# Designing a nanobody against ribonuclease P protein

The target is the ribonuclease P protein component from Actinomycetes.

Target sequence: MLLPRVNRLRSSDEIREVVNKGKRISSKLATLHYLPAETNRFAIVVSKAVGGAVVRNQVKRRLRAVLSGQTTHSPSISGVVRVRPGANRMSYQQVDSQIVEILEQIR

Starting nanobody, numbered sequentially rather than by an antibody scheme: EVQLVESGGGLVQAGGSLRLFCAASGFTVSDYWTAWLRQAPGKRREWVALIWSDGSTYYADSVKDRFTISRDNAKNTVSLQMNSLKPEDTAIYFCARIGTGGTILWGQGTQVTVSS

Structure prediction before any mutation:
């Protein structure tokens, strides 16, 4: 089965630059760090406090699905989404609303 | 028509200064993020400076403390003051508007050449 994928920010140097120099927006779900980019690319960082590897990967997959549905409404960015503990206990709708809340603050 | 037009490029001696201008038409420049990028021959386009809609700024490490981005809302322009120019600053400089929906509006570019 093919699933849609959010474009990935993969370089550790790029991730560090976004975290160190980018703007920040926080919600109950996550903190977004971002810089402008020619195309939307995201890295999703899930701490071990969220759960084991299977749980963390499930959270990442859900966030990528939500982001792919929402990024057409925001400026083009390189973003690092740092997921807070407790994200694994949120419903899809709660995750979606939190992402919308974050993206609406990108100005 | 929505567009960006760059001006102010040219030839300058190393150590000199230039000021680039980016004139926006068809939209209000302060509603968007505006950036300067540059591309030297054989190299990838790189981000030089950015001004967010709230007026905060970002600079690449290679130009920090030498270049200053600013916005004139009355004239609907963004400018880049480039001081202490080096030969490695030689490039085509592009003004870009970063907008919603993942679109970027590009200017045509202006050549900057820094001779030793």
């Amino acid at each position: 089965m093919l699933l849609p994928r959010v474009n990935r920010l993969r370089s550790s140097d790029e991730i560090r630059e976004v975290v160190n120099k980018g703007k920040r927006i926080s919600s109950k779900l996550a903190t977004l760090h971002y810089l402008p980019a020619e195309t939307n690319r995201f890295a999703i960082v899930v701490s071990k406090a969220v759960g084991g590897a299977v749980v963390r990967n499930q959270v990442k997959r859900r966030l990528r699905a939500v982001l792919s549905g929402q990024t057409t409404h925001s400026p083009s960015i390189s973003g690092v989404v740092r997921v807070r503990p407790g994200a694994n206990r949120m419903s899809y709708q709660q995750v979606d609303s939190q992402i919308v809340e974050i993206l609406e603050q990108i100005r | 028509e929505v567009q960006l037009v760059e001006s102010g490029g040219g030839l300058v001696q190393a150590g000199g200064s230039l000021r680039l201008f980016c004139a926006a038409s068809g939209f209000t420049v302060s509603d968007y993020w505006t950036a300067w990028l540059r591309q030297a021959p054989g190299k990838r386009r790189e981000w030089v400076a950015l001004i967010w809609s709230d007026g905060s700024t970002y600079y690449a490490d290679s130009v920090k403390d030498r270049f200053t981005i600013s916005r004139d809302n009355a004239k609907n322009t963004v400018s880049l003051q480039m001081n202490s120019l080096k030969p490695e600053d030689t490039a085509i400089y592009f003004c870009a508007r970063i907008g919603t929906g993942g679109t970027i509006l590009w200017g045509q570019g202006t050549q900057v050449t820094v001779s030793s």

All structures and effects described here are computed predictions that no experiment has checked.

## CDR1 and the target's C-terminus

The W33Y+G102Y mutant's predicted affinity sinks far below that of the starting design. In CDR1, W33 lies against target Y34, P36, P75, I77, I106 and R107 and hydrogen-bonds to the backbone of R107, the target's last residue. G102, in CDR3, only grazes target E38, S74 and S76. The mutant has no reliable docking position. A smaller ring at 33 may underfill this largely nonpolar patch, or a ring at 102 may crowd the loop.

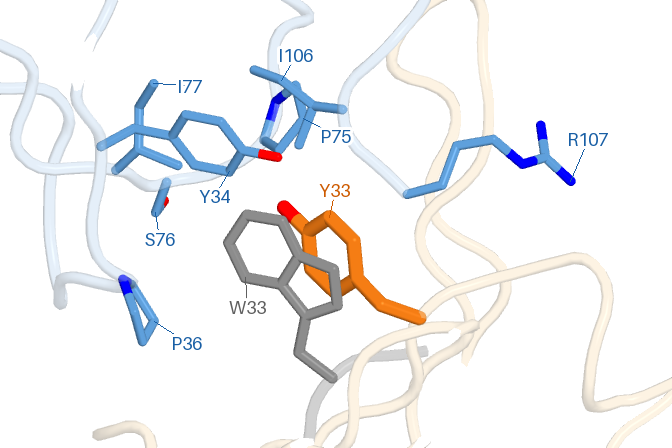
W33Y beside target Y34, P36, P75, I77, I106 and R107, with the old side chain gray, the new one orange and target residues blue. Dashes in these pictures mark polar contacts in a single prediction; some don't hold up in repeat predictions, and the text doesn't count them.

## CDR2 and the strand bearing target K23

For mutant D54Y+G99R, predicted binding is greatly diminished. D54, in CDR2, forms a salt bridge with target K23, while G99, in CDR3, lies just within reach of target S74, P75 and S76. The model cannot place the mutant with confidence. Tyrosine lacks the charge that pairs with lysine, and arginine may be too long for position 99, but either could be responsible.

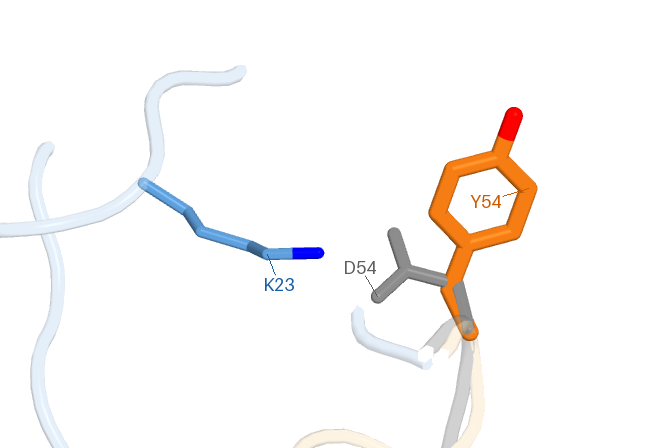
D54Y near target K23, with the mutant laid onto the earlier design's pose.

By the model's reckoning, the D54S mutant is a weaker binder than the starting design. Serine still hydrogen-bonds to target K23, but the salt bridge is gone. Binder S56 also loses its hydrogen bond to K23, and W52 leaves target L35, although I98 gains contact with target P75. This single substitution suggests that a neutral hydrogen bond is a poor replacement for charge pairing here.

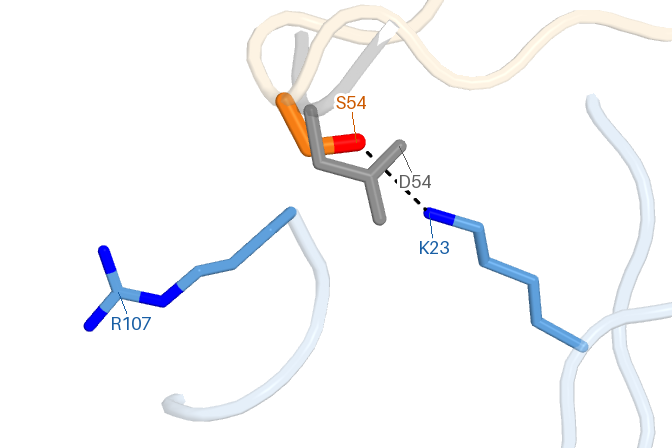
D54S with target K23 and R107.

The W52L+D54Q substitutions are predicted to reduce affinity sharply. The indole of W52, in CDR2, originally rests on target K23, L35 and P36, next to the salt bridge from D54. Leucine offers less surface, glutamine has no charge, and no dependable complex emerges. Weakening both contacts with K23 at once may leave the loop without an anchor.

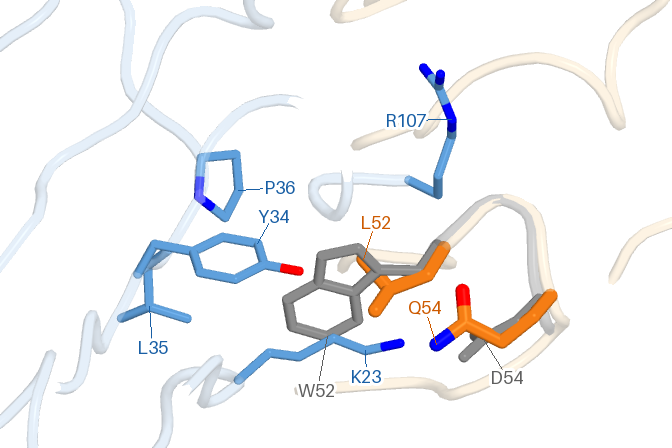
W52L+D54Q near target K23, L35 and P36, with the mutant laid onto the earlier design's pose.

Where W52Y is made, the nanobody's predicted affinity climbs. Tyrosine keeps the contact with target K23 and trades L35 and P36 for target R107. In CDR3, the backbone of G102 gains a hydrogen bond to target S76. Aromatic rings lie well against the long side chains of lysine and arginine, and the narrower ring may let the nanobody settle more closely. This mutant becomes the best design so far.

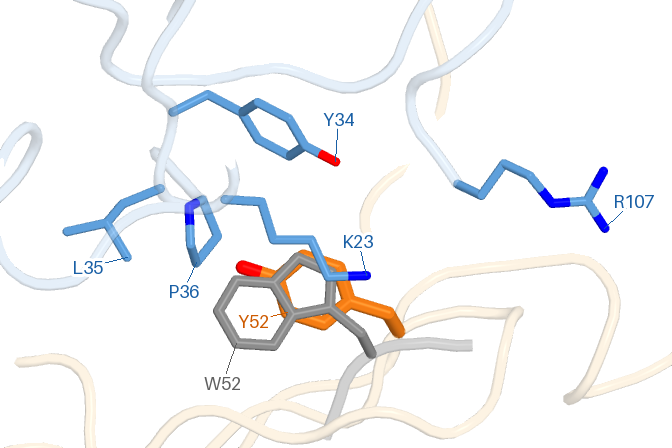
W52Y among target K23, Y34, L35, P36 and R107.

## CDR2 and CDR3 on either side of target P36

If G101T+I104S is introduced, the model's verdict is impaired binding relative to the best design so far. G101 forms backbone-to-backbone hydrogen bonds with target T72 and S74. Threonine instead touches target T39 and bonds through its backbone to target S76, suggesting that the loop has shifted. Farther along CDR3, I104 rests against target E38, whereas the shorter serine finds no lasting partner. Either loss could explain the result.

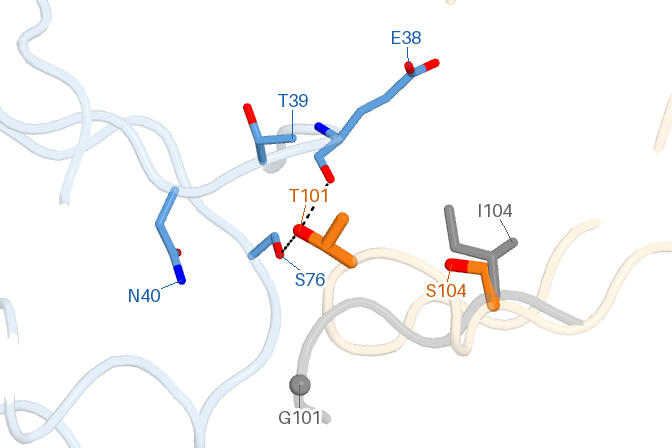
G101T+I104S near target E38, T39, N40 and S76, with the old binder laid onto the new pose.

The Y52D+Y58K mutant's computed affinity falls far below that of the best design so far. Y52 lies against target K23 and R107, and Y58, also in CDR2, hydrogen-bonds to target E17 while covering target K21 and L35. With both rings removed, the model finds no convincing arrangement. Lysine at 58 could in principle pair with E17, but it would also bring positive charge close to K21.

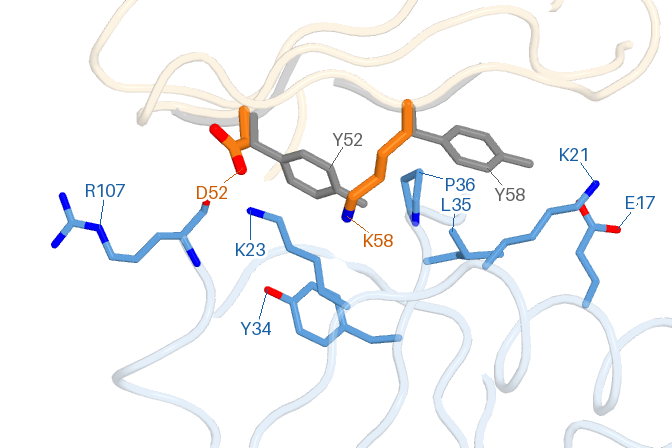
Y52D+Y58K near target E17, K21, K23, L35 and R107, with the mutant laid onto the earlier design's pose.

For mutant L50F+Y52W, predicted binding is diminished. At position 50 in CDR2, phenylalanine contacts target P36 just as leucine does. Tryptophan at 52 returns to target K23, L35 and P36 and gives up R107. Because this reverses a favorable substitution, it could account for the decline without any harm from F50.

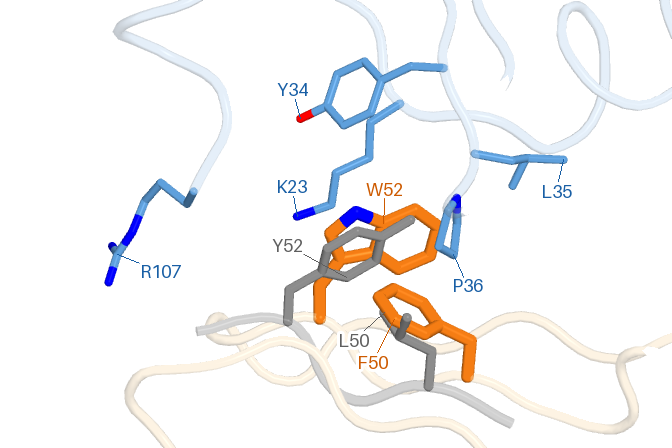
L50F+Y52W beside target K23, L35, P36 and R107.

By the model's reckoning, L50F+G102R is a weaker binder than the best design so far. F50 now reaches target L35 as well as P36, and the contact with P36 passes from framework W47 to Y52. R102 loses the backbone hydrogen bond that glycine makes to target S76, and it only brushes target E38, forming no salt bridge. The lost bond and the repacking are both plausible causes.

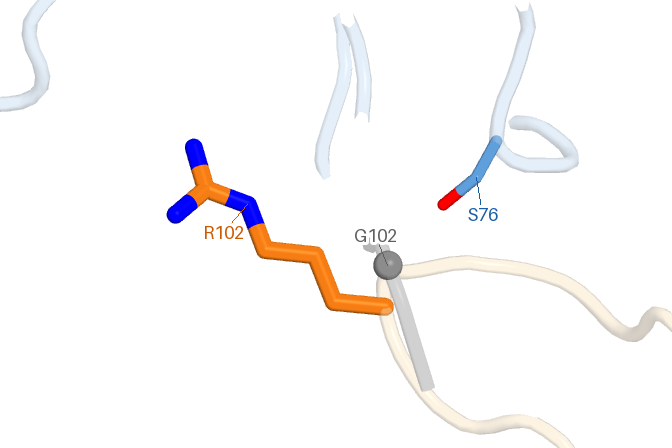
G102R beside target S76.

The T100I substitution is predicted to be neutral with respect to affinity. At this CDR3 position, both threonine and isoleucine lie against target H73 and S74. Both branch at the beta carbon, so the shared shape seems to serve, with little depending on threonine's hydroxyl. T100 is retained.

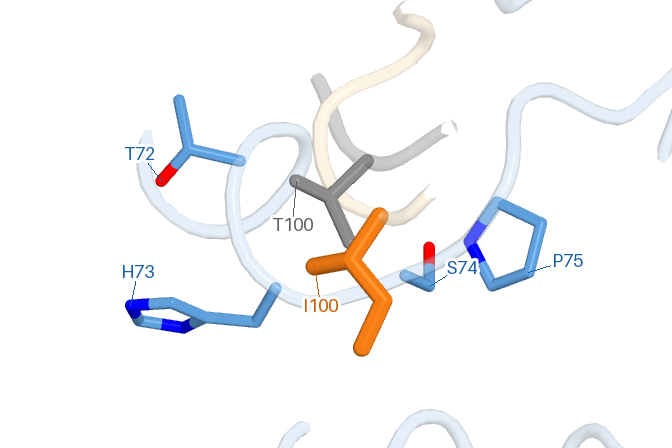
T100I beside target T72, H73, S74 and P75.

Where G99Y+I104Y is made, predicted affinity drops steeply. Neither ring finds a firm seat: Y99 skims target P75, and Y104 exchanges isoleucine's packing on target E38 for glancing contact with A37 and E38. G101 loses its backbone bond to target T72, G102 loses its bond to target S76, and framework W106 leaves E38. Binder Y58 gains contact with target P36, but the added bulk appears to pry CDR3 from its place.

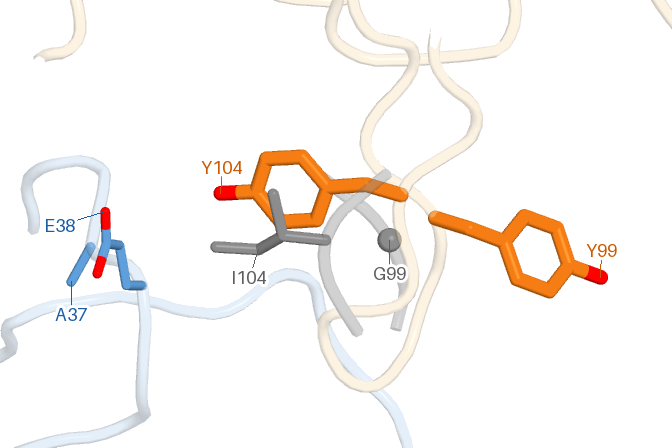
G99Y+I104Y, shown with target A37 and E38.

If Y52D is introduced alone, the predicted verdict is severe impairment. The ring's contacts with target K23 and R107 give way to no credible pose at all, so this substitution is enough to explain the earlier Y52D+Y58K result. Aspartate might seem a natural partner for basic residues, but position 52 appears to need a broad surface that a short carboxylate cannot supply.

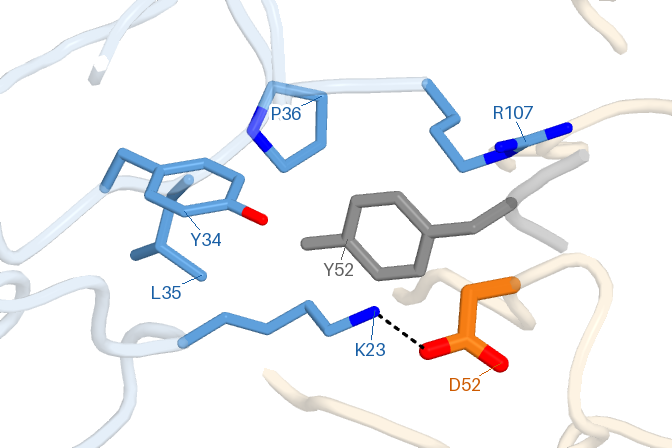
Y52D near target K23 and R107, with the mutant laid onto the earlier design's pose.

The S53R+T103Y mutant's predicted affinity stays about level with that of the best design so far. S53, in CDR2, only grazes target R107 in that design, while arginine lies against R107 and hydrogen-bonds to the backbone of target I106. Position 103, in CDR3, has no persistent contact with either side chain. The new contacts bring no net gain, perhaps because they put like charges together, and neither substitution is kept.

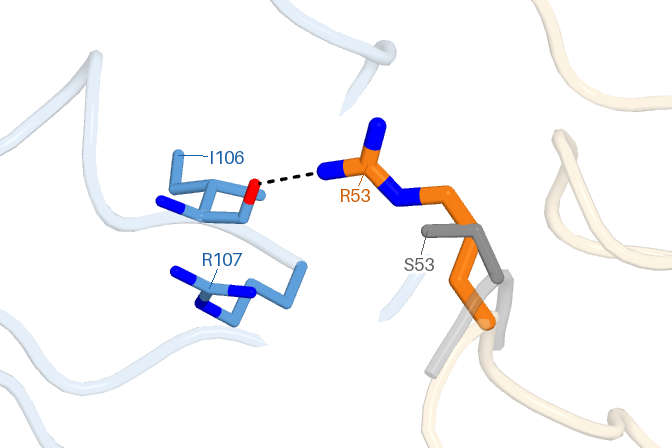
S53R beside target I106 and R107.

For mutant Y52F+G101S, computed binding is greatly diminished. Phenylalanine preserves the packing on target K23 and R107, but S101 loses glycine's backbone hydrogen bonds with target T72 and S74 and hardly meets them. This points toward position 101, where glycine may allow a close approach that a side chain obstructs. A role for the missing tyrosine hydroxyl cannot be excluded.

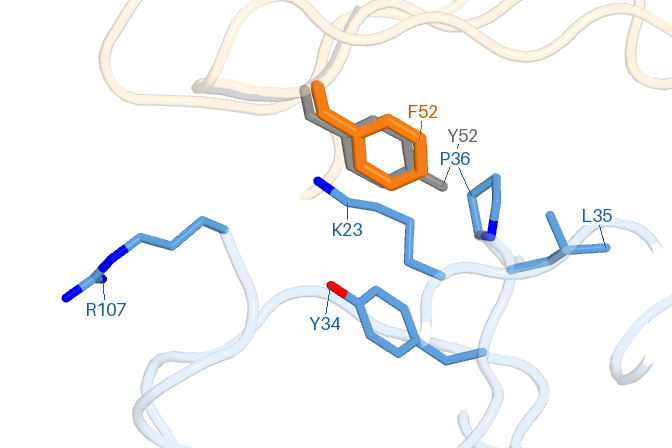
Y52F beside target K23, Y34, L35, P36 and R107.

By the model's reckoning, Y52W+T100L binds more weakly than the best design so far. W52 contacts target K23 and L35 but not R107. L100 lies against target S74 and P75 where threonine meets H73 and S74, and G102 loses its bond to target S76. Tryptophan is already known to be less favored at 52, so leucine's own effect is uncertain.

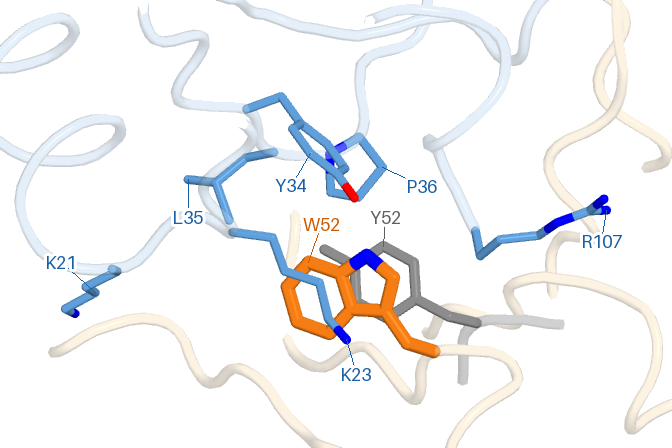
Y52W with target K21, K23, L35, P36 and R107.

The Y52W+I104S substitutions are expected to reduce affinity substantially. W52 again takes target L35 and P36 in place of R107, and S104 gives up the packing on target E38. G101 loses its backbone bond to target T72, although G99 gains one with target S76. The decline exceeds the gap between tyrosine and tryptophan alone, which suggests that I104 helps hold CDR3 in position.

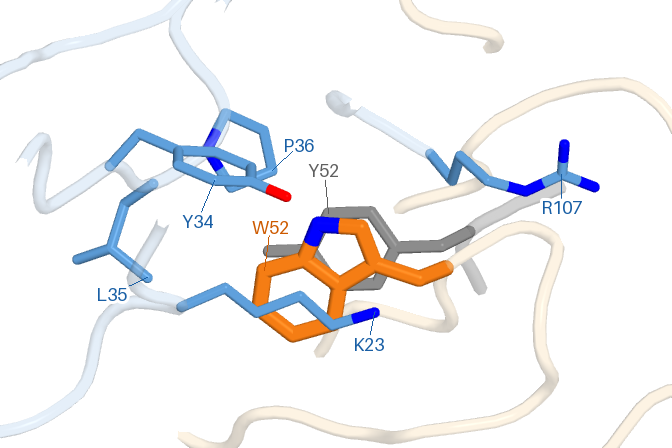
Y52W beside target K23, L35, P36 and R107.

Where Y52L+G101W is made, modelled affinity plunges. Leucine removes the ring that meets target K23 and R107, and tryptophan puts the largest side chain where glycine bonds to the backbone of target T72 and S74. The resulting pose is too uncertain to interpret. Both positions appear sensitive, so the loss cannot be assigned to just one.

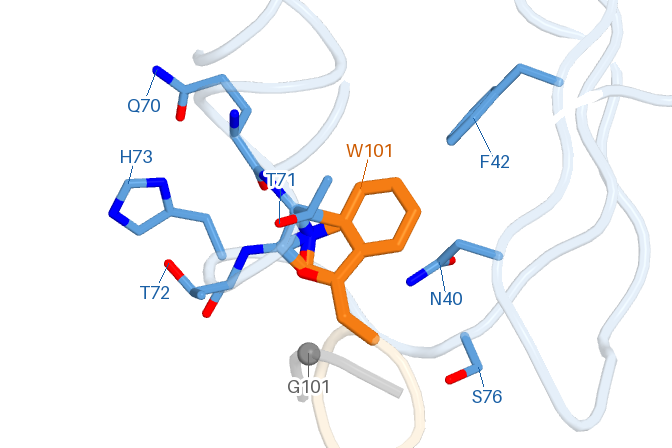
G101W near target N40, F42, T72, H73 and S76.

If T57L+T100R is introduced, the model's verdict is improved binding. Position 57, in CDR2, makes no steady contact before or after. R100 keeps threonine's packing on target H73 and S74, extends it to P75, and hydrogen-bonds to the backbone of target H73 and I106. Arginine can reach carbonyl oxygens near the end of the target's C-terminal helix, whereas isoleucine and leucine have no side-chain donor to offer. The contacts point to R100, though it is not tested alone. Both substitutions pass into the new best design so far.

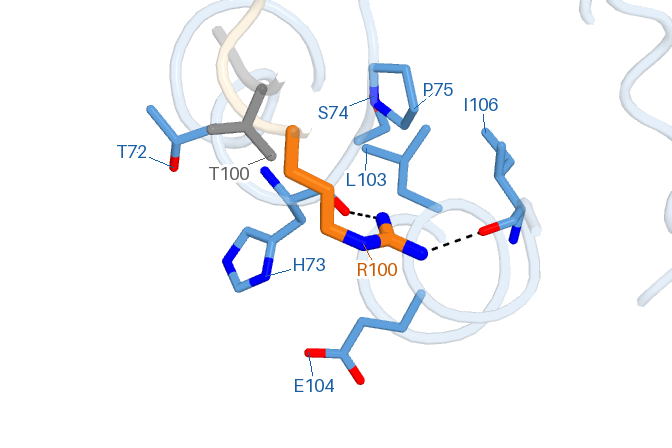
T100R among target H73, S74, P75, L103, E104 and I106.

The S56D+T103G mutant's predicted affinity rises above that of the best design so far. In CDR2, serine's hydrogen bond to target K23 becomes a salt bridge with added packing, so D54 and D56 now share that lysine. Position 103 still has no stable partner. Elsewhere, D54 picks up contact with target R107, Y58 with target K21, and R100 bonds to the backbone of target E104. The charge pairing is a likely contributor, although G103 could also help by relaxing CDR3. Both substitutions are kept.

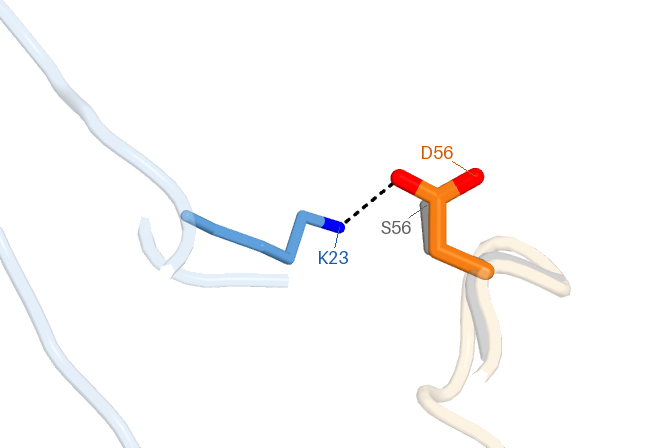
S56D beside target K23.

## The whole interface

The best design overall carries W52Y+S56D+T57L+T100R+T103G. It has a confidently modelled interface and is predicted to bind far better than the starting nanobody.

Final sequence: EVQLVESGGGLVQAGGSLRLFCAASGFTVSDYWTAWLRQAPGKRREWVALIYSDGDLYYADSVKDRFTISRDNAKNTVSLQMNSLKPEDTAIYFCARIGRGGGILWGQGTQVTVSS

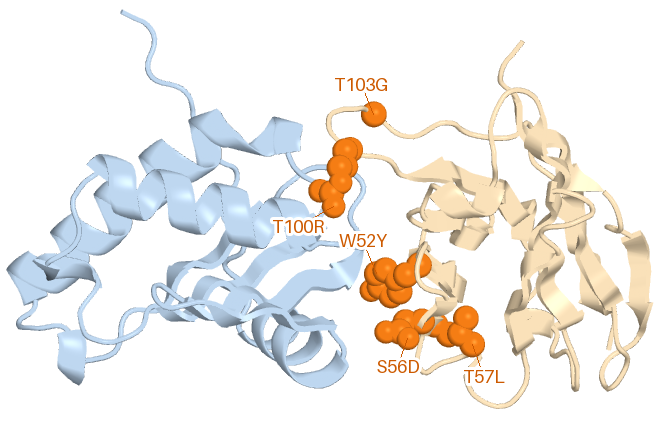
The final complex, with the target pale blue, the binder pale orange and the side chains that differ from the start as orange spheres.

## What this target wants from a binder

Around target K23, the predictions favor acidic residues at binder positions 54 and 56, together with an aromatic ring at 52 that spans K23 and target R107. Tyrosine is preferred to tryptophan there. Nearby, Y58 contacts target E17, K21 and L35, and framework D61 pairs with K21.

At the center, the favored design keeps W33 on the patch formed by target Y34, P36, P75, I77, I106 and R107, while binder W47 and L50 also cover P36. Target E38 pairs with framework R45 and lies against binder I104 and W106. Most of these roles are inferred from contacts, without a test by single substitution.

Along the target loop from T72 to S76, the predictions favor a compact CDR3, with glycine at 101 for backbone pairing and arginine at 100 to reach the backbone of target H73, L103, E104 and I106. Positions 57 and 103 make no steady contact and appear more permissive.

The predictions argue against removing the ring at 52 or the charge at 54. They also discourage enlarging the glycines at 99, 101 and 102 or replacing I104 with serine or tyrosine, although that evidence comes entirely from paired substitutions.